The target is an endonuclease from Bacteroidota, possibly just one domain of it.

Target sequence: MFTVYALYSKEFDKIYVGQTSDLAQRMHYHNELSEEGWTKKYRPWIVVYTENVESRSEALKREKQLKSYRGRVFVREKVAALKEAGWSPPIGG

Starting minibinder: MSKKELLERVEKRKLIFLQANQEYAEAVAKGKKVSKKEMKKKREKFKKANKAFQKAEKEAQRRLA

Predicted structure:
Amino acid sequence: MFTVYALYSKEFDKIYVGQTSDLAQRMHYHNELSEEGWTKKYRPWIVVYTENVESRSEALKREKQLKSYRGRVFVREKVAALKEAGWSPPIGG
Amino acid sequence: MSKKELLERVEKRKLIFLQANQEYAEAVAKGKKVSKKEMKKKREKFKKANKAFQKAEKEAQRRLA
Repeated sequence: MFTVYALYSKEFDKIYVGQTSDLAQRMHYHNELSEEGWTKKYRPWIVVYTENVESRSEALKREKQLKSYRGRVFVREKVAALKEAGWSPPIGG
Repeated sequence: MSKKELLERVEKRKLIFLQANQEYAEAVAKGKKVSKKEMKKKREKFKKANKAFQKAEKEAQRRLA
């Protein structure tokens, strides 16, 4: 199982899209361990979208789609919704 | 389990994940003010919440497809 994910940097208004077989490990890398990647520069990162797919090839295809213009619009809509909710889910859901 | 119940479980797990997600990011923002032990606690809570959310999503997708 693979996760296609989108991250948002609140301080820098940056989006990052990726795919992984272990989201928690990948977030550990982006937020804490990376020393040379540009994602270190824009910490902290918050997850704003996830999607699970069964194969690596589908994950790579979805990642490419989310990196497109229309994909970035979609991710920005997710950011806006979280921002409206105060970056925390509303109670009673 | 009904369709409604499956989707309610997914939504509940998503809300728990989003809260853990926010708490982890806040700890990262505080940096060295947060102990390594507390940072690990936030990271593990994030991991567990994400795993539970993903499991609920996968089950709903499988059963409602």

All the structures and effects here came from a structure prediction model, and real binding may differ.

## Positions 24 and 29

The mutant combining Y24I and A29K had weaker predicted binding than the starting design. The binder's Y24 had packed against the target's E32 and hydrogen-bonded to it, whereas isoleucine only grazed the target's N31. Lysine also lost alanine's packing on the target's P44. Either loss could have mattered.

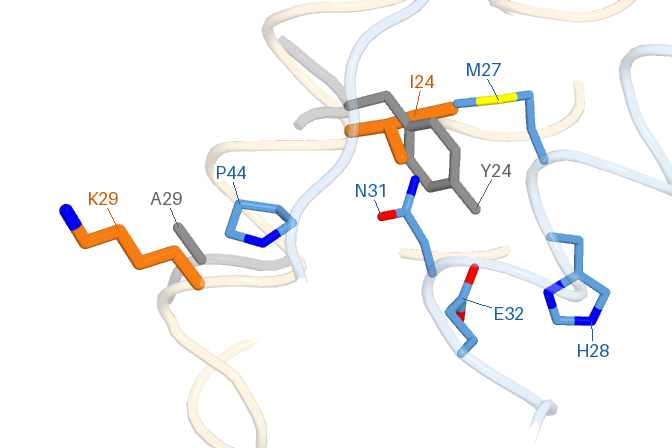
Y24I and A29K near the target's N31, E32 and P44, with old side chains gray, new ones orange and target residues blue. Only one of the repeated predictions is pictured each time, with dashes for its possible hydrogen bonds; the text counts only contacts that most of the models share.

## Position 29

With A29G, predicted binding was stronger, and this became the parent sequence. Glycine hardly reached the target's P44, but the binder's Q22 gained packing on the target's W87. Removing a methyl group may have let the first helix settle differently, though the contacts gave no clear explanation.

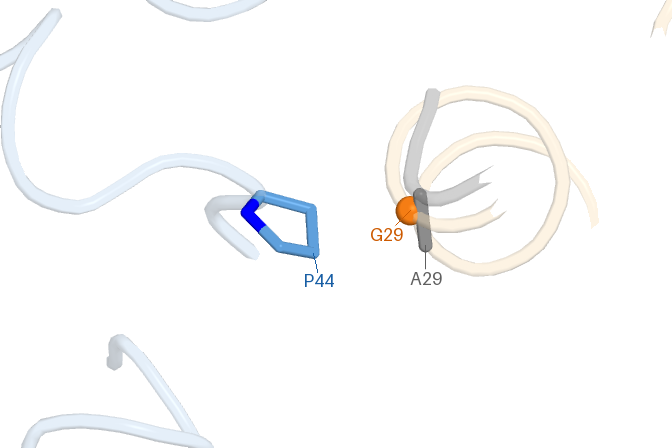
A29G beside the target's P44.

## Positions 29, 39, 46 and 53

Together, G29R, M39S, F46Y and F53Y made predicted binding much weaker. Arginine packed on the target's P44, and Y53 hydrogen-bonded to its T50 and N52. However, serine largely withdrew from the target's E32, and Y46 lost phenylalanine's contacts with its L23 and V47. The lost packing may have outweighed the gains.

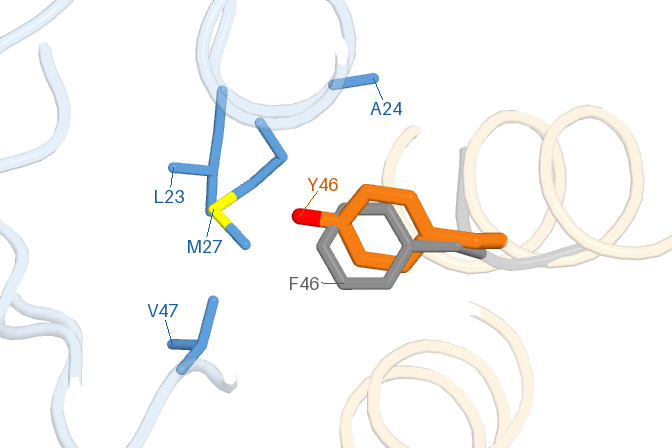
F46Y among the target's L23, A24, M27 and V47.

## Positions 22 and 28

Predicted binding was also far weaker for Q22V with V28I. Both side chains kept their target partners and added one, S88 for valine and E32 for isoleucine. Extra contacts did not mean a better fit, and the cause remained unclear.

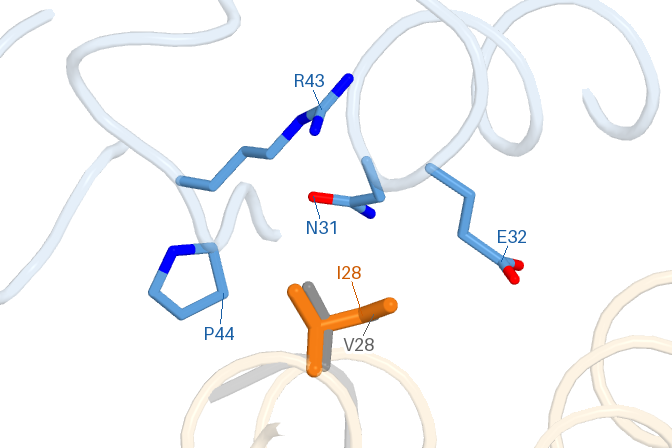
V28I near the target's N31, E32 and P44.

## Position 15

L15I left predicted binding about the same, and the parent sequence stayed. Leucine had packed on P89 and I91 in the target's C-terminal loop. Isoleucine kept only I91, suggesting some tolerance here.

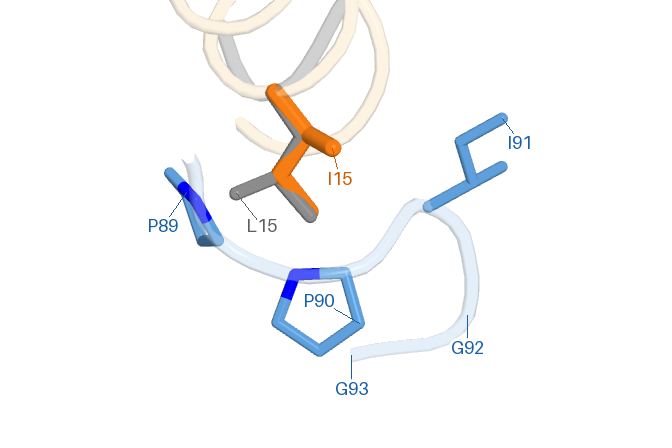
L15I beside the target's P89, P90 and I91.

## Positions 28 and 43

Pairing V28I with R43T gave much weaker predicted binding, and the model could not place the binder reliably. In the parent sequence, R43 lay against the target's H28 and formed a salt bridge with its E32, which short, neutral threonine could not reproduce. V28I had also appeared in an earlier poor mutant, so either replacement might have been responsible.

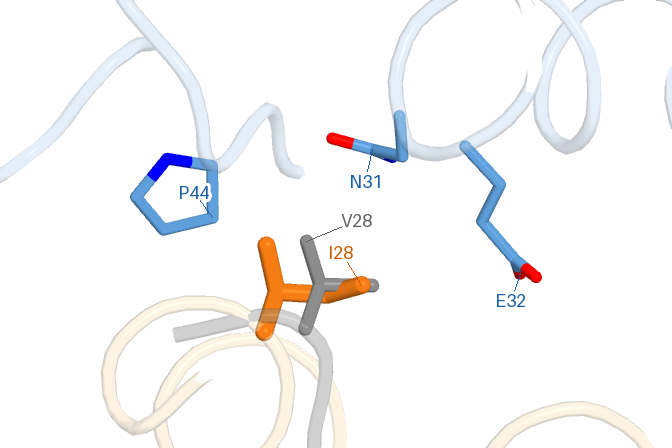
V28I with the target's N31, E32 and P44.

## Position 22

Q22M weakened predicted binding. Methionine kept glutamine's packing on the target's W87 and reached its I46, but the binder's N21 lost contact with that I46, and the binder's F46 with the target's L23. A greasier side chain was apparently not enough.

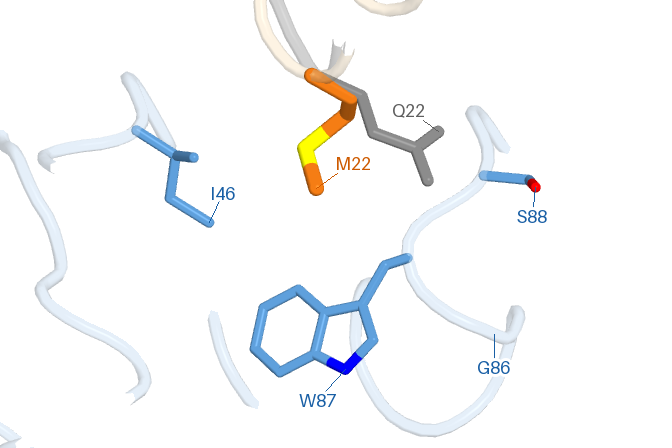
Q22M near the target's I46 and W87.

## Positions 21 and 39

The mutant carrying N21Y and M39N was predicted to bind far more weakly, and no dependable arrangement of the complex emerged. The binder's N21 had packed on the target strand at I46 and V47 and hydrogen-bonded to the V47 backbone, while its M39 had rested on the target's E32. Tyrosine may have been too bulky for that close approach, although it was not tested alone.

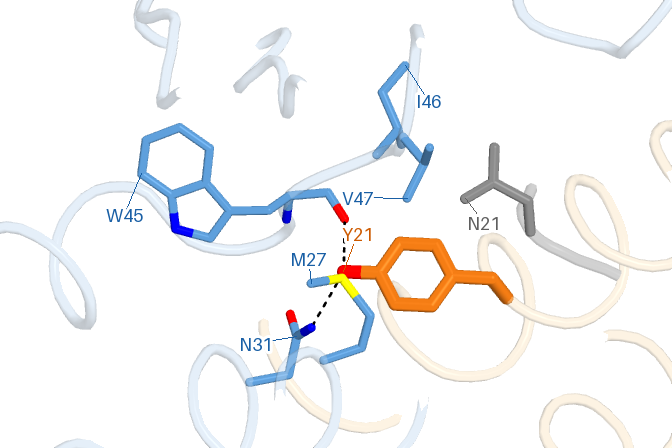
N21Y near the target's W45, I46 and V47.

## Position 24

Y24F alone made predicted binding much weaker. The ring still packed on the target's M27 and E32, but the hydrogen bond to E32 was gone. Since only a hydroxyl had been removed, this was good evidence that the bond to the carboxylate mattered.

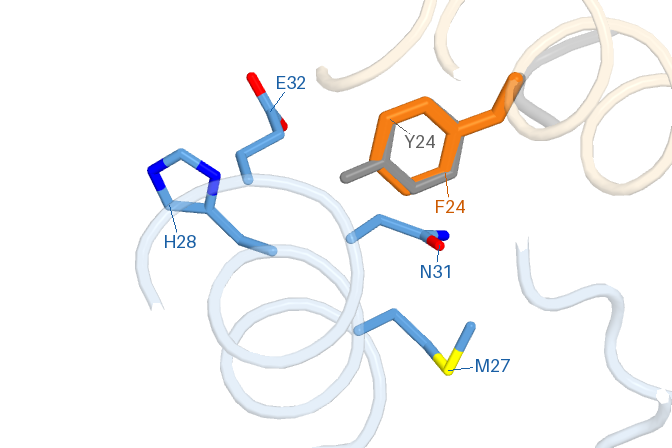
Y24F beside the target's M27 and E32.

## Position 43

Weaker predicted binding followed R43W. Tryptophan packed on the target's A24, Q25 and H28 and hydrogen-bonded to the A24 backbone, but gave up arginine's salt bridge with E32. A broader contact apparently could not replace the charge pair.

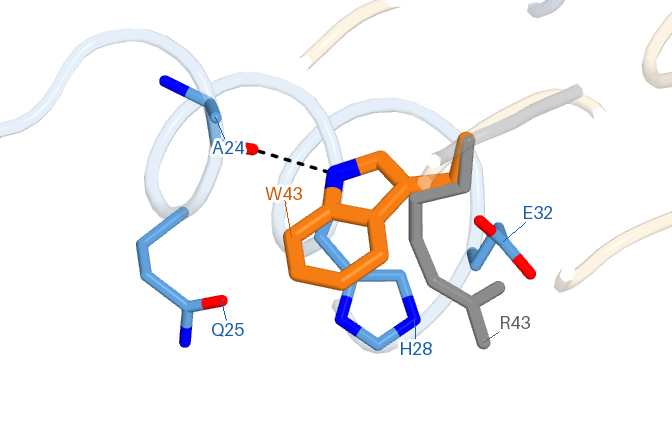
R43W with the target's A24, Q25, H28 and E32.

## Position 25

A25V made little difference to predicted binding and was not kept. Alanine had touched the target's I46, and valine extended this to P44 and W45. There seemed to be room for the larger group, but no reward.

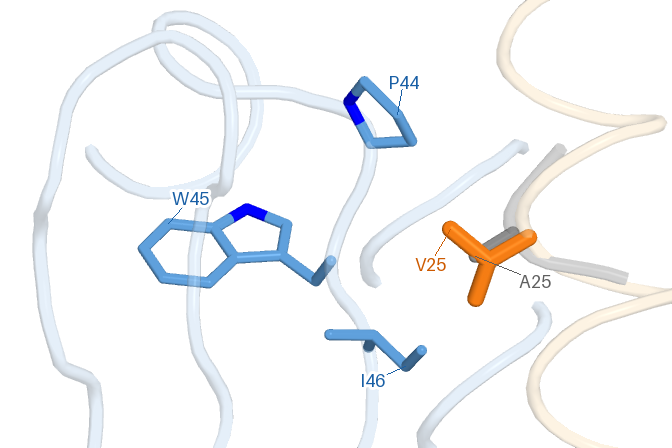
A25V beside the target's P44, W45 and I46.

## Positions 50 and 58

N50T with K58V gave stronger predicted binding and became the parent sequence. On the binder's second helix, threonine kept the contact with the target's L23 and added its A24. Valine packed on the target's M1 and N52, where lysine had made no lasting contact. These compact, branched side chains may have offset the binder's F46 leaving the target's L23, A24 and V47, though their contributions could not be separated.

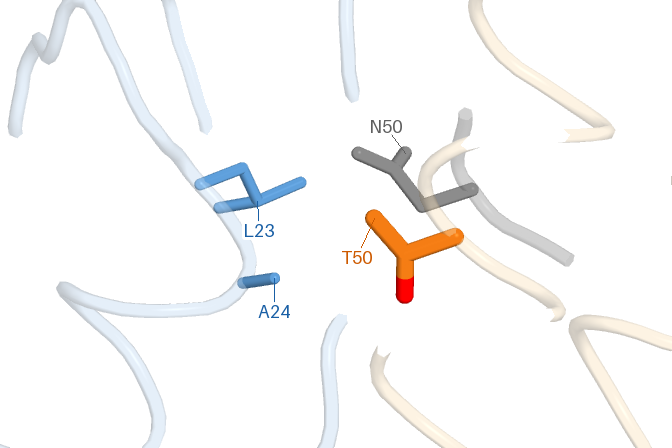
N50T next to the target's L23 and A24.

## Position 38

Predicted binding was essentially unchanged by E38K, so the parent sequence stood. Neither side chain held any contact with the target, which probably explained why reversing the charge mattered so little.

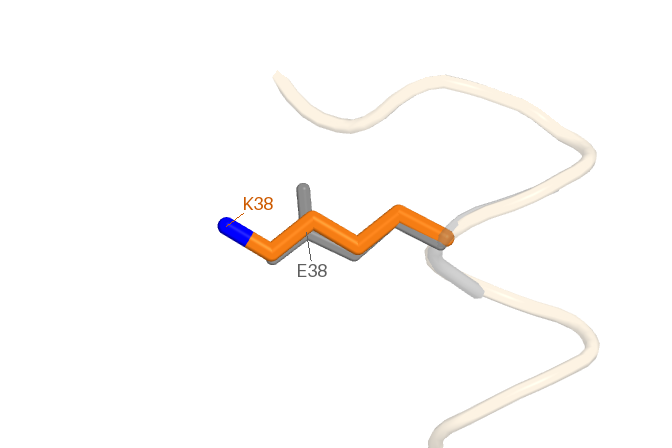
E38K, with no target residue close enough to be drawn.

## Positions 24 and 47

With Y24H and K47Y, predicted binding became much weaker. Histidine kept a hydrogen bond to the target's E32 but lost tyrosine's packing on N31 and E32. At binder position 47, tyrosine still touched the target's A24 but lost lysine's packing on H28 and hydrogen bond to Q25. Both losses were plausible causes.

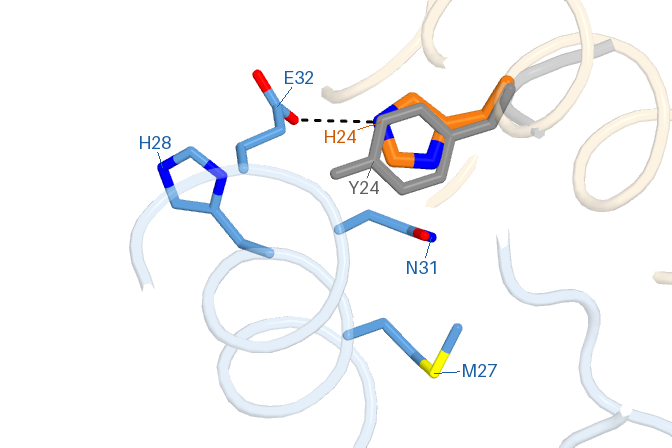
Y24H near the target's N31 and E32.

## Positions 21 and 51

N21F plus K51Y was predicted to bind far more weakly. Phenylalanine packed on the target's M27, I46 and V47, but could not make asparagine's hydrogen bond to the V47 backbone. Y51 gained a hydrogen bond to the target's D22 and packing on its A24. Both mutants with a ring at position 21 had now fared badly, pointing to asparagine's value without isolating it.

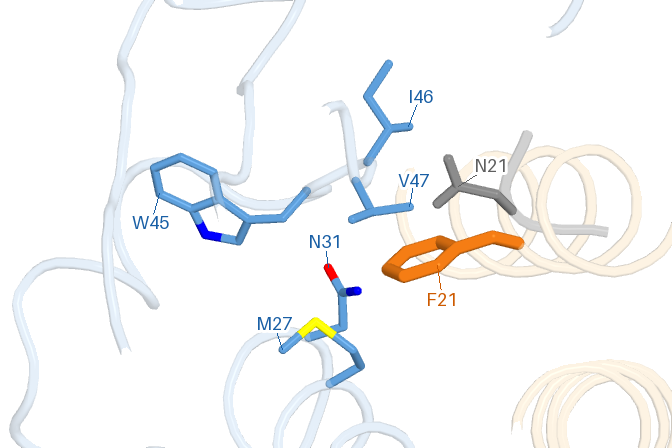
N21F beside the target's M27, I46 and V47.

## Positions 16, 22, 45 and 54

The combination of I16V, Q22F, K45A and Q54I strengthened predicted binding and became the parent sequence. Glutamine at 22 had packed on the target's W87 and bonded to its backbone, whereas phenylalanine spread across I46, L82, W87, S88 and P89. A broad ring plausibly suited this largely hydrophobic patch better than valine or methionine had.

Isoleucine at 54 lost glutamine's hydrogen bond to the target's T3, while binder positions 16 and 45 made no steady contact before or after. F22 was the likeliest contributor, but no mutant tested it alone.

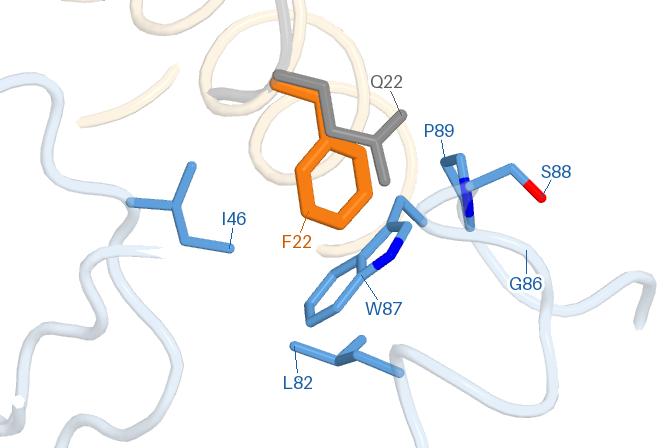
Q22F among the target's I46, L82, W87, S88 and P89.

## Position 17

For F17K, predicted binding was weaker. Phenylalanine had packed on the target's V47, while lysine found no stable partner. That hydrophobic strand residue appeared to prefer a nonpolar neighbor.

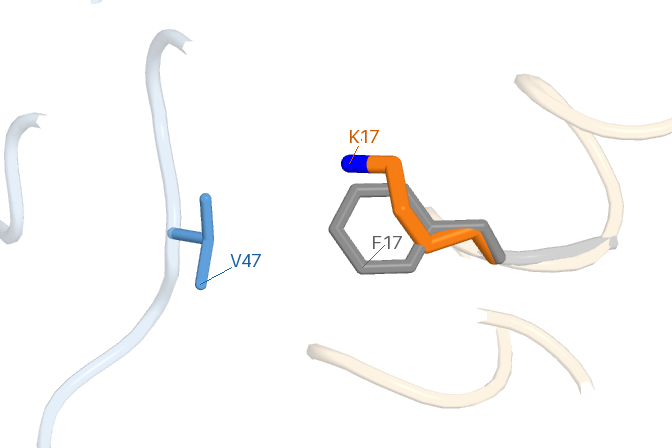
F17K near the target's V47.

## What the predictions favored

The best design carried I16V, Q22F, A29G, K45A, N50T, Q54I and K58V. Its interface was modelled confidently, and its predicted binding was much stronger than at the start.

Final sequence: MSKKELLERVEKRKLVFLQANFEYAEAVGKGKKVSKKEMKKKREAFKKATKAFIKAEVEAQRRLA

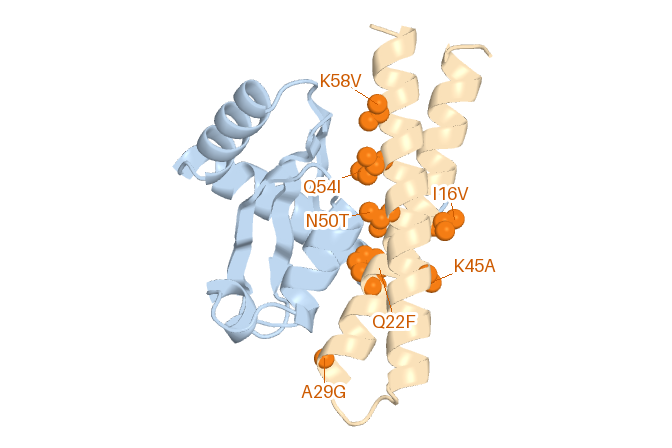
The whole final complex, with the target pale blue, the binder pale orange and side chains that differ from the start as orange spheres.

The predictions favored two binder partners for the target's E32: tyrosine at 24, with its hydroxyl, and positively charged arginine at 43. Along the target's strand, they favored hydrophobic F17 against V47 and, less directly, small, polar N21 bonded to the backbone. Glycine was preferred at binder position 29.

Evidence from combined replacements also supported an aromatic ring at 22 by the target's W87, compact T50 against its L23 and A24, and V58 against its M1 and N52. It argued for keeping the binder's V28, M39, F46 and K47, while positions 15, 25 and 38 tolerated the changes tried.

The main things to avoid were rings at 21, a charge at 17, and trading the hydrogen bond or salt bridge to the target's E32 for packing alone.